# Side-chain swaps in a minibinder against a CinA C-terminal domain protein

The target is the CinA C-terminal domain-containing protein from Exobasidiomycetes.

Target sequence: MSTVGNIPQELLDRIVQGLKSLGDKTVAVGESSSGGLISAALLGVDGAGAWYKGGGVLYTKESRVSWAGWTEADLRNYRGPTDAVVSGLAESVAKQLGADYAVGESGIAGPHGIGRRLPAGFTCVAVSRPQGRAFTRVIRTGSEDRVQNMHRFALEGLTLLAEVLESDLKDAQGGARSKL

Starting binder: MTPEQREANRAFERENGKLVAVLHALFAAHEIARKNAKSKRGKQTVKELEEMINAQLDKIDALIAEHKERVRRWAQ

Modelled complex:
């Protein structure tokens, strides 16, 4: 079985199993420099309509204003990709689409970055949850290859999603056992 | 929240806004300079703008960290 974006099938299997095991949970996507590859990888799974609620490529300030609830304050405070930015993108699409989980992503695919603080290959990813705070991760690929970075950003967003689902499943199973 | 705490939040927002406005101007200048950098001098100008952007981000990070610490102390 082939995957979109060369995403490992095992990673997609972990995500689908996690969503199912947590009680048929759903996911939405608010991605940016990954260019739609997070959504495409998820939609490449047969039966994704049961758990994929939607997504957007929130690459520009205009798209974030129109589709992600950005305000004038967000525009004034924007200083490049951060954990707060990607948490907000994830939480916004989750709220708008009624999804239990969401992946947020914002970064710099390259080939040109802006020095040590904003290099090519820099991205932030987030996973929002139905309860609790969003999880975030900063990734530095070290590459200036724009398309390679887009793929790597999608891989990292999906990896965090799988890990968060598995962590939440462990917590839920621990709680269920204590109930017994 | 006390009136003093609310004023501290507003002061932070004003100062952060000033620093980020400068950052946005530097981003715009960098974009123009990078698109037009053909000579050794032009490429050096791009590098200087990148250094200014990184320094501005350091200032903003320091301001944010100071305010986060201030807010943390309020919760004590």
């Amino acid at each position: 079985m082939s995957t979109v974006g060369n995403i490992p099938q095992e990673l997609l299997d972990r995500i689908v199993q996690g969503l199912k095991s947590l009680g048929d949970k759903t996911v939405a996507v608010g991605e940016s420099s990954s260019g739609g590859l997070i959504s495409a990888a998820l939609l490449g799974v047969d039966g994704a309509g049961a758990w994929y609620k939607g997504g957007g490529v929130l690459y520009t300030k205009e798209s974030r204003v129109s589709w992600a609830g950005w305000t004038e304050a967000d525009l004034r405070n924007y200083r490049g990709p951060t954990d707060a930015v990607v948490s907000g993108l994830a939480e916004s699409v989750a709220k708008q689409l009624g999804a239990d989980y969401a992946v947020g992503e914002s970064g710099i695919a390259g080939p040109h970055g802006i020095g040590r603080r904003l290099p090519a290959g820099f991205t932030c990813v987030a996973v929002s949850r139905p309860q609790g705070r969003a999880f975030t991760r900063v990734i530095r690929t070290g590459s200036e290859d724009r398309v390679q970075n887009m793929h790597r950003f999608a891989l990292e967003g999906l990896t965090l999603l799988a890990e968060v689902l598995e962590s939440d499943l462990k917590d839920a199973q621990g709680g269920a056992r204590s109930k017994l | 929240m006390t009136p003093e705490q609310r004023e501290a939040n507003r002061a932070f927002e004003r100062e952060n806004g000033k620093l980020v406005a400068v950052l946005h101007a530097l981003f715009a200048a960098h974009e123009i300079a990078r698109k037009n950098a053909k000579s050794k001098r032009g490429k050096q100008t791009v590098k200087e703008l990148e250094e200014m952007i990184n320094a501005q981000l350091d200032k903003i990070d320091a301001l944010i960290a100071e305010h986060k610490e201030r807010v943390r102390r309020w919760a004590q």

Nothing here is measured in a lab: every structure and every effect is a computer prediction.

## Mutant 1: N54D and D61E

Both swaps are in the binder's helix 2. Asn54 lies against target Arg116 and Arg117 and hydrogen-bonds to their backbone, while Asp61 forms salt bridges with target Arg79 and Arg117.

For this mutant, predicted binding improves, making it the running best. Asp54 keeps the backbone bonds and, along with binder Glu50, now touches target Gly115. Glu61 pairs only with target Arg79. Extra negative charge plausibly suits this arginine-rich loop, though neither swap is tested alone.

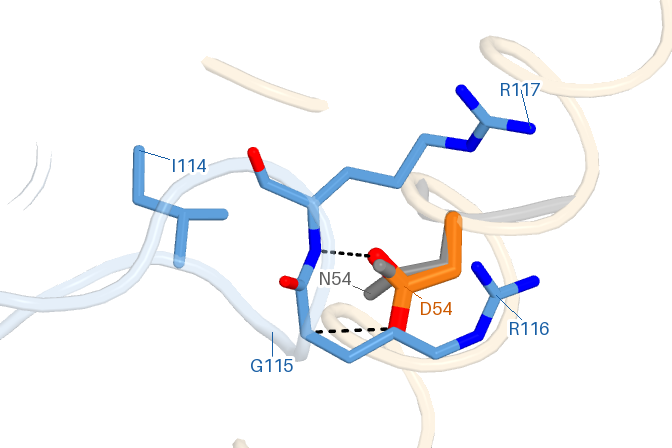
N54D beside target Ile114 to Arg117, with the old side chain gray, the new one orange and target residues blue. In every panel, a dashed line is a polar contact in that particular model; only those that persist from model to model count as bonds in the text.

## Mutant 2: D54F and E61D

Binder Asp54, which holds the backbone of target Arg116 and Arg117, becomes aromatic. Glu61, paired with target Arg79, shortens again.

The pair seems to diminish predicted affinity sharply. Phe54 rests against target Ile114, Gly115 and Arg117, retaining only a backbone hydrogen bond to Arg117. Asp61 bridges target Arg79 and Arg117, but binder Leu57 loses target Leu118 and binder Asp58 loses target Arg116. The ring may fit poorly where an acid accepted hydrogen bonds.

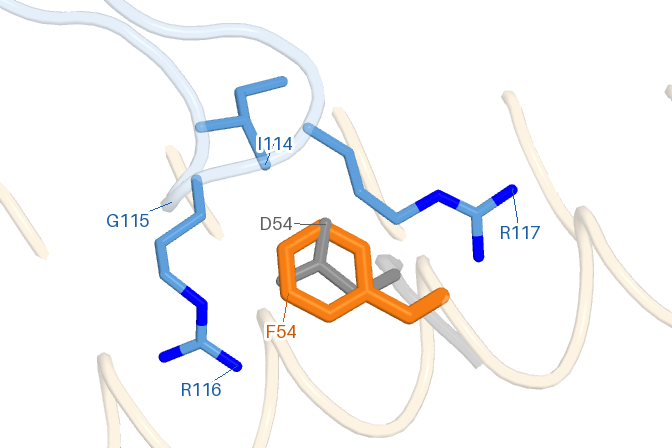
D54F beside target Ile114 to Arg117.

## Mutant 3: H30Y and D54E

His30, in binder helix 1, touches target Ile114. Asp54, bonded to the target loop's backbone, grows by one carbon.

Flag on this pair: a large predicted affinity loss. No reliable bound arrangement emerges, so there are no contacts to show which swap is responsible.

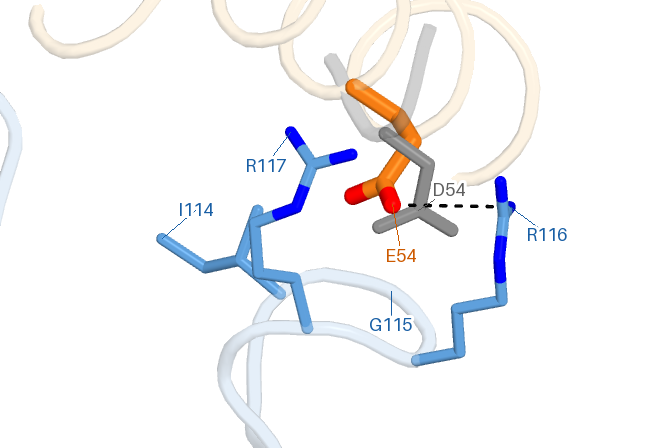
D54E with target Ile114 to Arg117.

## Mutant 4: D54E and I60T

The same lengthening of binder Asp54 comes with a polar replacement for Ile60, a helix 2 residue that only grazes target Arg79.

Against the running best, this mutant likely loses heavily on modelled binding. Its placement on the target is uncertain. Glutamate may overshoot the backbone bonds in this setting, but the accompanying swap could also matter.

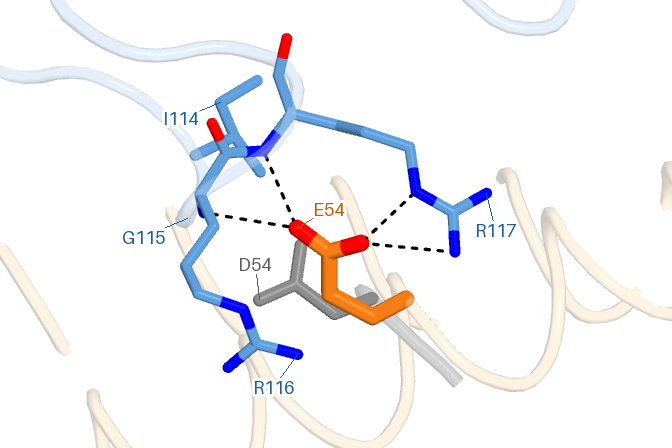
D54E near target Ile114 to Arg117.

## Mutant 5: R34Q and L57F

Binder Arg34, in helix 1, leans on target His112. Leu57, in helix 2, sits against target Arg117 and Leu118.

Think of these swaps as roughly neutral for predicted binding, so neither is kept. Gln34 still meets target His112, and Phe57 adds target Arg79. Binder Glu61 switches from target Arg79 to Arg117, Glu50 loses target Ile114, and Asp54 loses its bond to the target Arg117 backbone. The gains and losses may cancel.

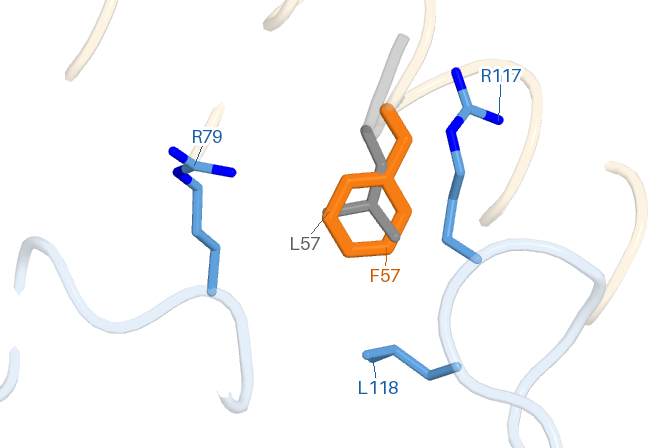
L57F among target Arg79, Arg117 and Leu118.

## Mutant 6: L23A and R34I

In binder helix 1, Leu23 contacts target Arg79 and Arg34 contacts target His112.

The computed effect on binding is strongly detrimental. There is no dependable complex to inspect. Alanine may leave the long side chain of target Arg79 unsupported, although Ile34 cannot be ruled out.

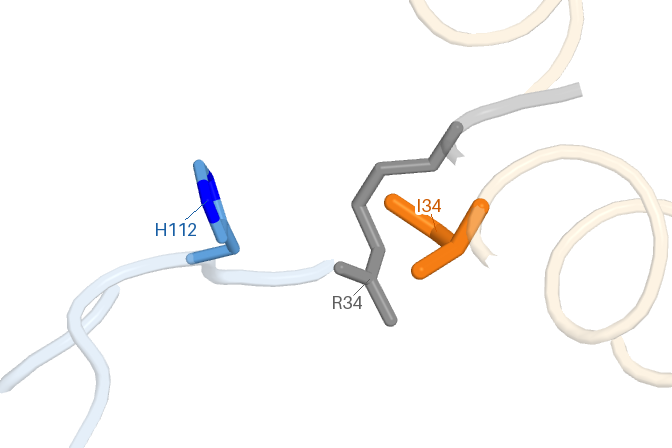
R34I beside target His112.

## Mutant 7: F27L and I53S

Phe27, in binder helix 1, covers target Ile114 and Leu118. Ile53 meets the same Ile114 from helix 2.

For this mutant, predicted binding deteriorates badly. Leu27 reaches only target Ile114, and Ser53 hardly brushes it. Shrinking both side chains probably uncovers a hydrophobic patch that the two helices bury together.

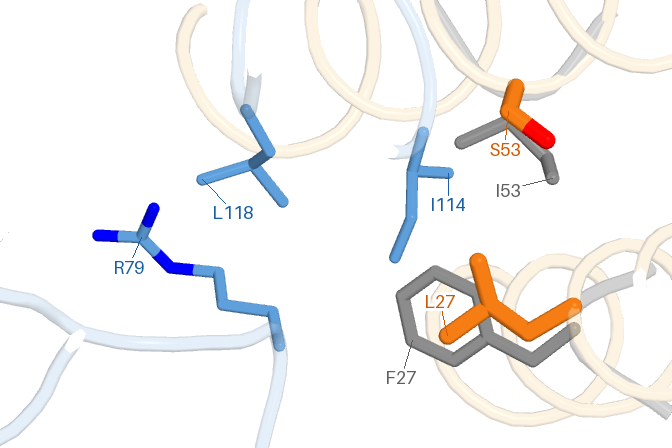
F27L and I53S with target Arg79, Ile114 and Leu118.

## Mutant 8: F27L and D58S

Binder Phe27, over target Ile114 and Leu118, again becomes leucine. Asp58, in helix 2, starts with salt bridges to target Arg116 and Arg117.

These swaps seem to diminish predicted affinity, though less severely than the previous pair. Leu27 again touches only target Ile114. Ser58 hydrogen-bonds to target Arg117, which also gains a salt bridge from binder Glu61. Those polar contacts may cushion the loss.

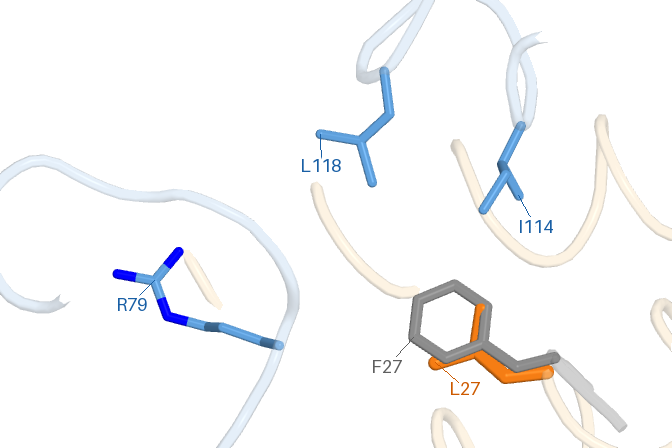
F27L with target Arg79, Ile114 and Leu118.

## Mutant 9: E50A and D54E

In binder helix 2, Glu50 lies along target Ile114 and Gly115, one turn from Asp54 and its bonds to the target backbone.

Flag on this combination: a steep drop in expected affinity. The binder finds no convincing position. Changing adjacent turns may loosen its hold on the loop, but no contacts are available to confirm that.

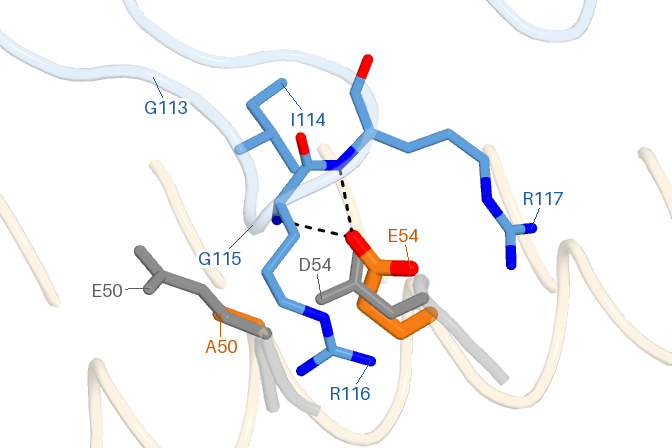
D54E and E50A along target Gly113 to Arg117.

## Mutant 10: V20Y and R34Q

In binder helix 1, Val20 touches only target Asn77, and Arg34 rests on target His112.

Against the running best, this mutant likely wins on modelled binding, and both swaps carry forward. Tyr20 spans target Asn77, Tyr78 and Arg79, hydrogen-bonding to Arg79 and the Asn77 backbone. Binder Phe27 and Leu57 also close in on target Arg79, while Gln34 only skims target His112. The tyrosine's broader coverage is a plausible explanation, though it is not isolated.

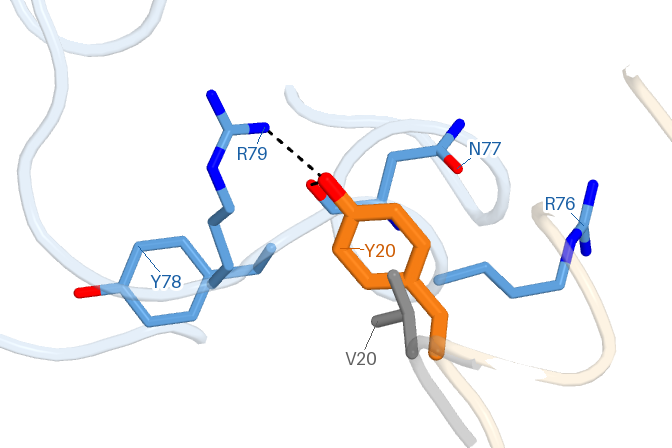
V20Y beside target Arg76 to Arg79.

## Mutant 11: Y20E and Q34H

Binder Tyr20, spread across target Asn77 to Arg79, becomes an acid. Gln34, just within reach of target His112, becomes histidine.

Think of this as a major downgrade to predicted binding. Glu20 contacts only target Asn77, and His34 remains marginal. New salt bridges, from binder Asp54 to target Arg116 and binder Glu61 to target Arg117, apparently cannot make up for the lost packing.

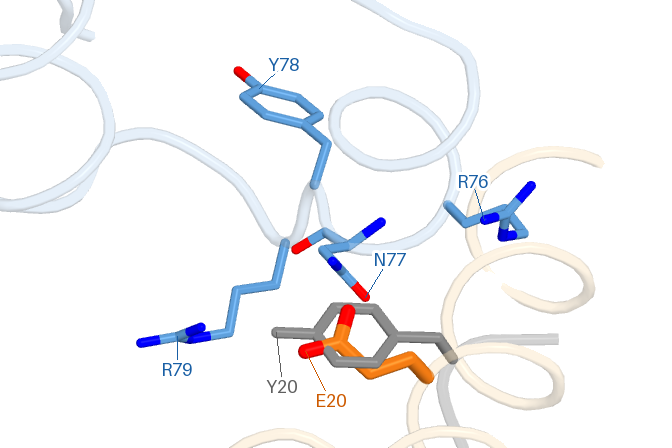
Y20E beside target Arg76 to Arg79.

## Mutant 12: Y20A and I64A

Alanine replaces both binder Tyr20, which covers target Asn77 to Arg79, and Ile64, which grazes target Arg79 from helix 2.

The predicted effect on binding is detrimental. Ala20 scarcely reaches target Arg76, and Ala64 has no lasting contact. Binder Leu57 loses target Arg79 and Asp58 loses target Arg116, although Glu61 gains target Arg117. This again suggests that the ring provides useful coverage.

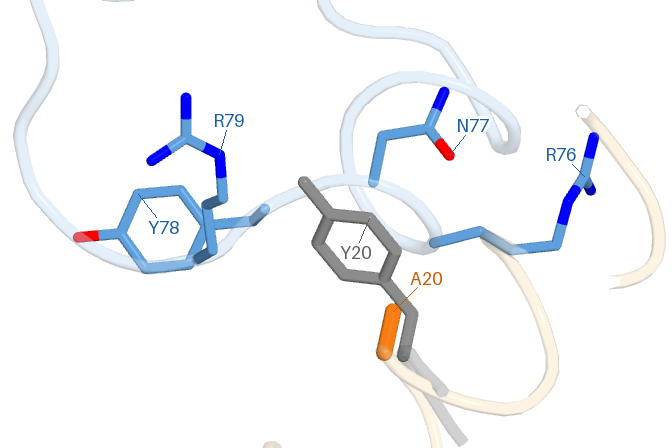
Y20A beside target Arg76 to Arg79.

## Mutant 13: F27W and E61R

Binder Phe27 nestles among target Arg79, Ile114 and Leu118, and Glu61 pairs with that same Arg79.

For this mutant, computed binding deteriorates greatly. No trustworthy complex results. Arg61 would face positive target residues and tryptophan may crowd the site, so either could be responsible.

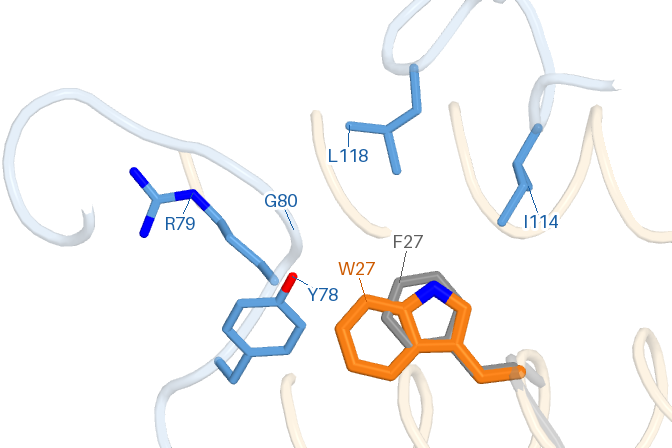
F27W overlaid on the earlier design's pose, near target Arg79, Ile114 and Leu118.

## Mutant 14: H24F and D58Q

His24, in binder helix 1, touches target Arg76 and hydrogen-bonds to the target Tyr78 backbone. Asp58 bridges target Arg116 and Arg117.

The pair seems to diminish predicted affinity severely. The bound geometry is unresolved, but phenylalanine cannot make histidine's hydrogen bond and glutamine cannot form salt bridges, so both helices may lose an anchor.

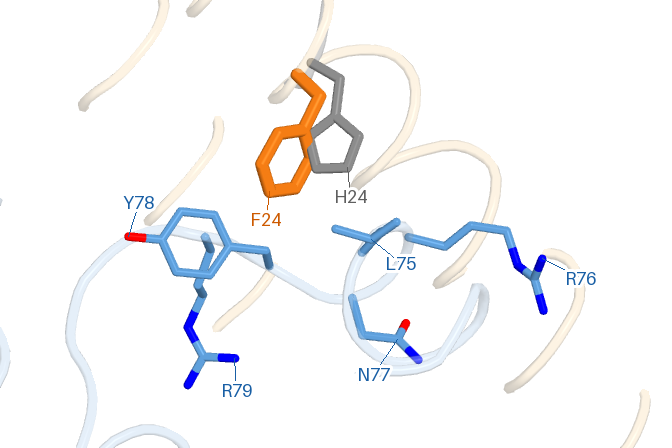
H24F overlaid on the earlier design's pose, near target Leu75 to Arg79.

## Mutant 15: A8L and E61D

Ala8, early in binder helix 1, has no stable target contact. Glu61 pairs with target Arg79 alone.

Flag on these swaps: a predicted affinity gain, and both join the running best. Leu8 stays off the target, while Asp61 bridges target Arg79 and Arg117, and binder Asp54 settles against Arg117. Binder Tyr20 loses its hydrogen bonds, and Asp58 loses target Arg116. The shared bridge may help here, although it does not rescue mutant 2, and an indirect effect of Leu8 remains possible.

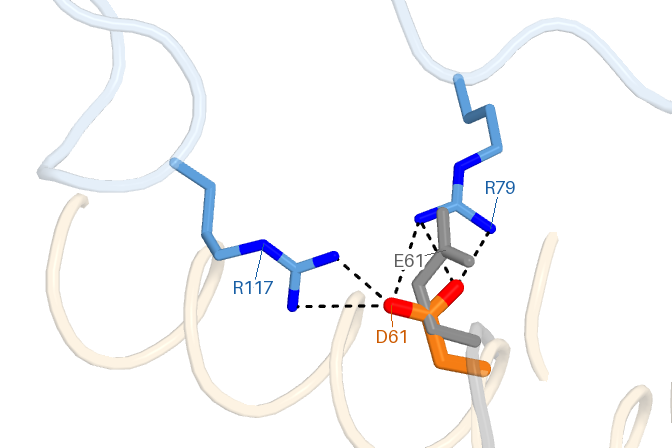
E61D with target Arg79 and Arg117.

## Mutant 16: F12Y and R14E

Phe12 and Arg14 sit in binder helix 1, and neither consistently touches the target.

Against the running best, this mutant likely ties on modelled binding and is not kept. Tyr12 and Glu14 also stay clear of the target, which probably explains the tie.

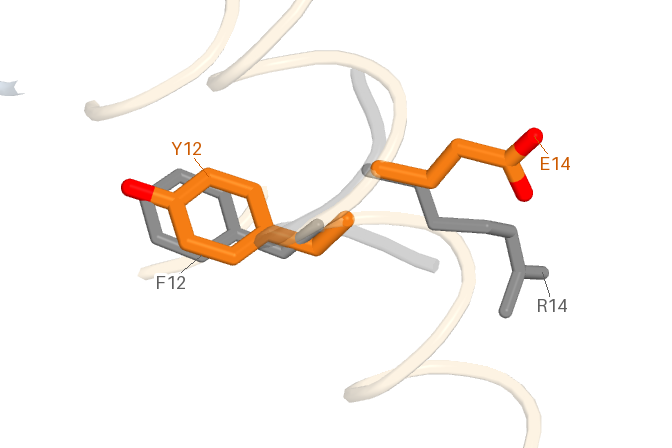
F12Y and R14E, with no target residue close enough to draw.

## Mutant 17: D54E and I64M

Binder Asp54 now lies against target Gly115 to Arg117, with its backbone bonds intact. Ile64 lightly brushes target Arg79.

Think of this pair as neutral for predicted binding, leaving the running best unchanged. Glu54 preserves the backbone bonds and adds a salt bridge to target Arg117, while Met64 makes no steady contact. Binder Ile53 loses target Ile114 and Leu57 loses target Leu118, perhaps offsetting the gain. Glutamate can therefore fit, and the earlier losses may reflect different partner swaps or surrounding residues.

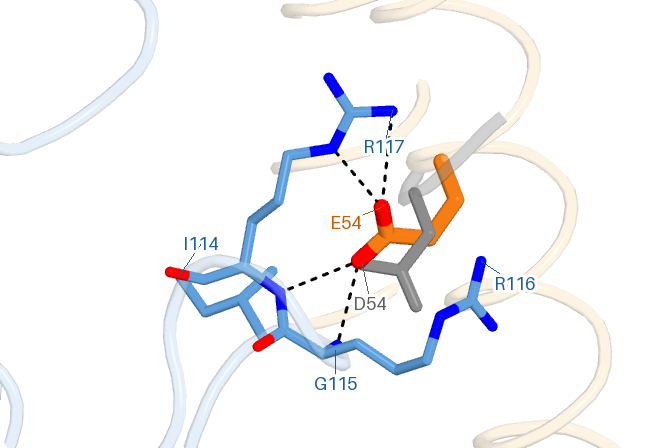
D54E against target Ile114 to Arg117.

## Mutant 18: Y20F and L23M

Binder Tyr20 covers target Asn77 to Arg79, and Leu23 supports target Arg79.

The computed effect on binding is strongly detrimental. Both replacements keep those contacts, but binder His24 gives up its packing on target Arg76 and shifts its hydrogen bond from the target Tyr78 backbone to that of Arg76. Binder Gln34 loses target His112, while Asp58 regains target Arg116. Helix 1 may have shifted, though the contacts do not fully explain so large a loss.

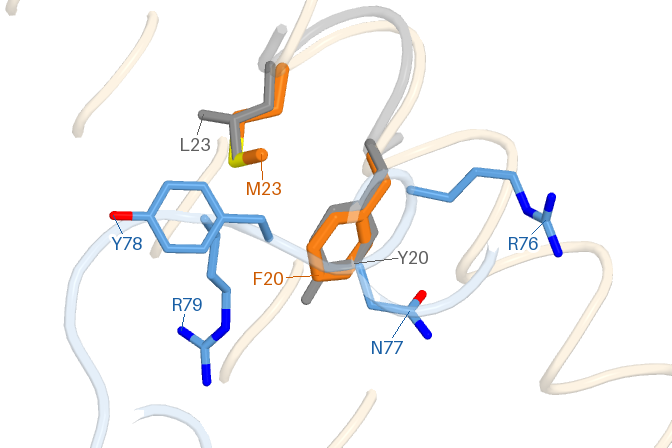
Y20F and L23M beside target Arg76 to Arg79.

## What this target wants from a binder

The best design overall is mutant 15, predicted to bind far better than the start and with a confidently modelled interface. It carries A8L, V20Y, R34Q and N54D, with position 61 back at aspartate.

Final binder: MTPEQRELNRAFERENGKLYAVLHALFAAHEIAQKNAKSKRGKQTVKELEEMIDAQLDKIDALIAEHKERVRRWAQ

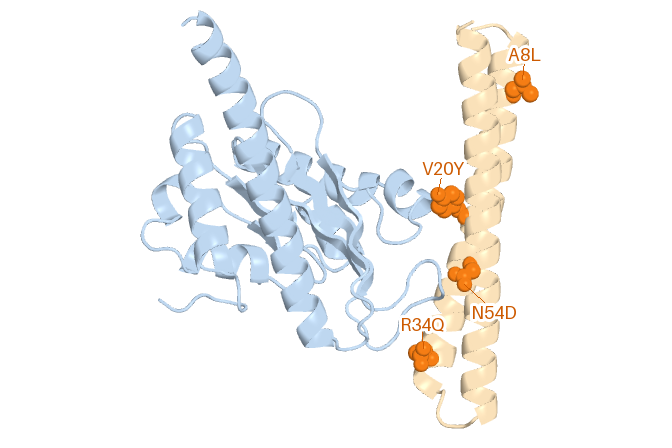
The final complex, with the target pale blue, the binder pale orange and side chains that differ from the start as orange spheres.

The predictions favor acids along binder helix 2, facing the target's arginines. Asp54 holds the backbone of target Arg116 and Arg117, Asp58 pairs with target Arg117, and Asp61 bridges target Arg79 and Arg117. Glutamate is workable at 61, but is tolerated at 54 in only one of the combinations tried.

They also favor close packing around both target loops. Binder Tyr20, Leu23, Phe27 and Leu57 surround target Arg79, while binder Phe27, His30, Glu50 and Ile53 cover target Ile114. Binder His24 supplies a hydrogen bond to the target Tyr78 backbone, and position 34 accepts arginine or glutamine.

Because the swaps come in pairs, the warnings are tentative. The predictions disfavor mutants that shrink the binder's hydrophobic residues at 23, 27 or 53, remove the ring at 20, put phenylalanine at 24 or 54, neutralize 58 or make 61 positive. Even the mild-looking Y20F and L23M pair fares badly, so they favor keeping tyrosine and leucine together there.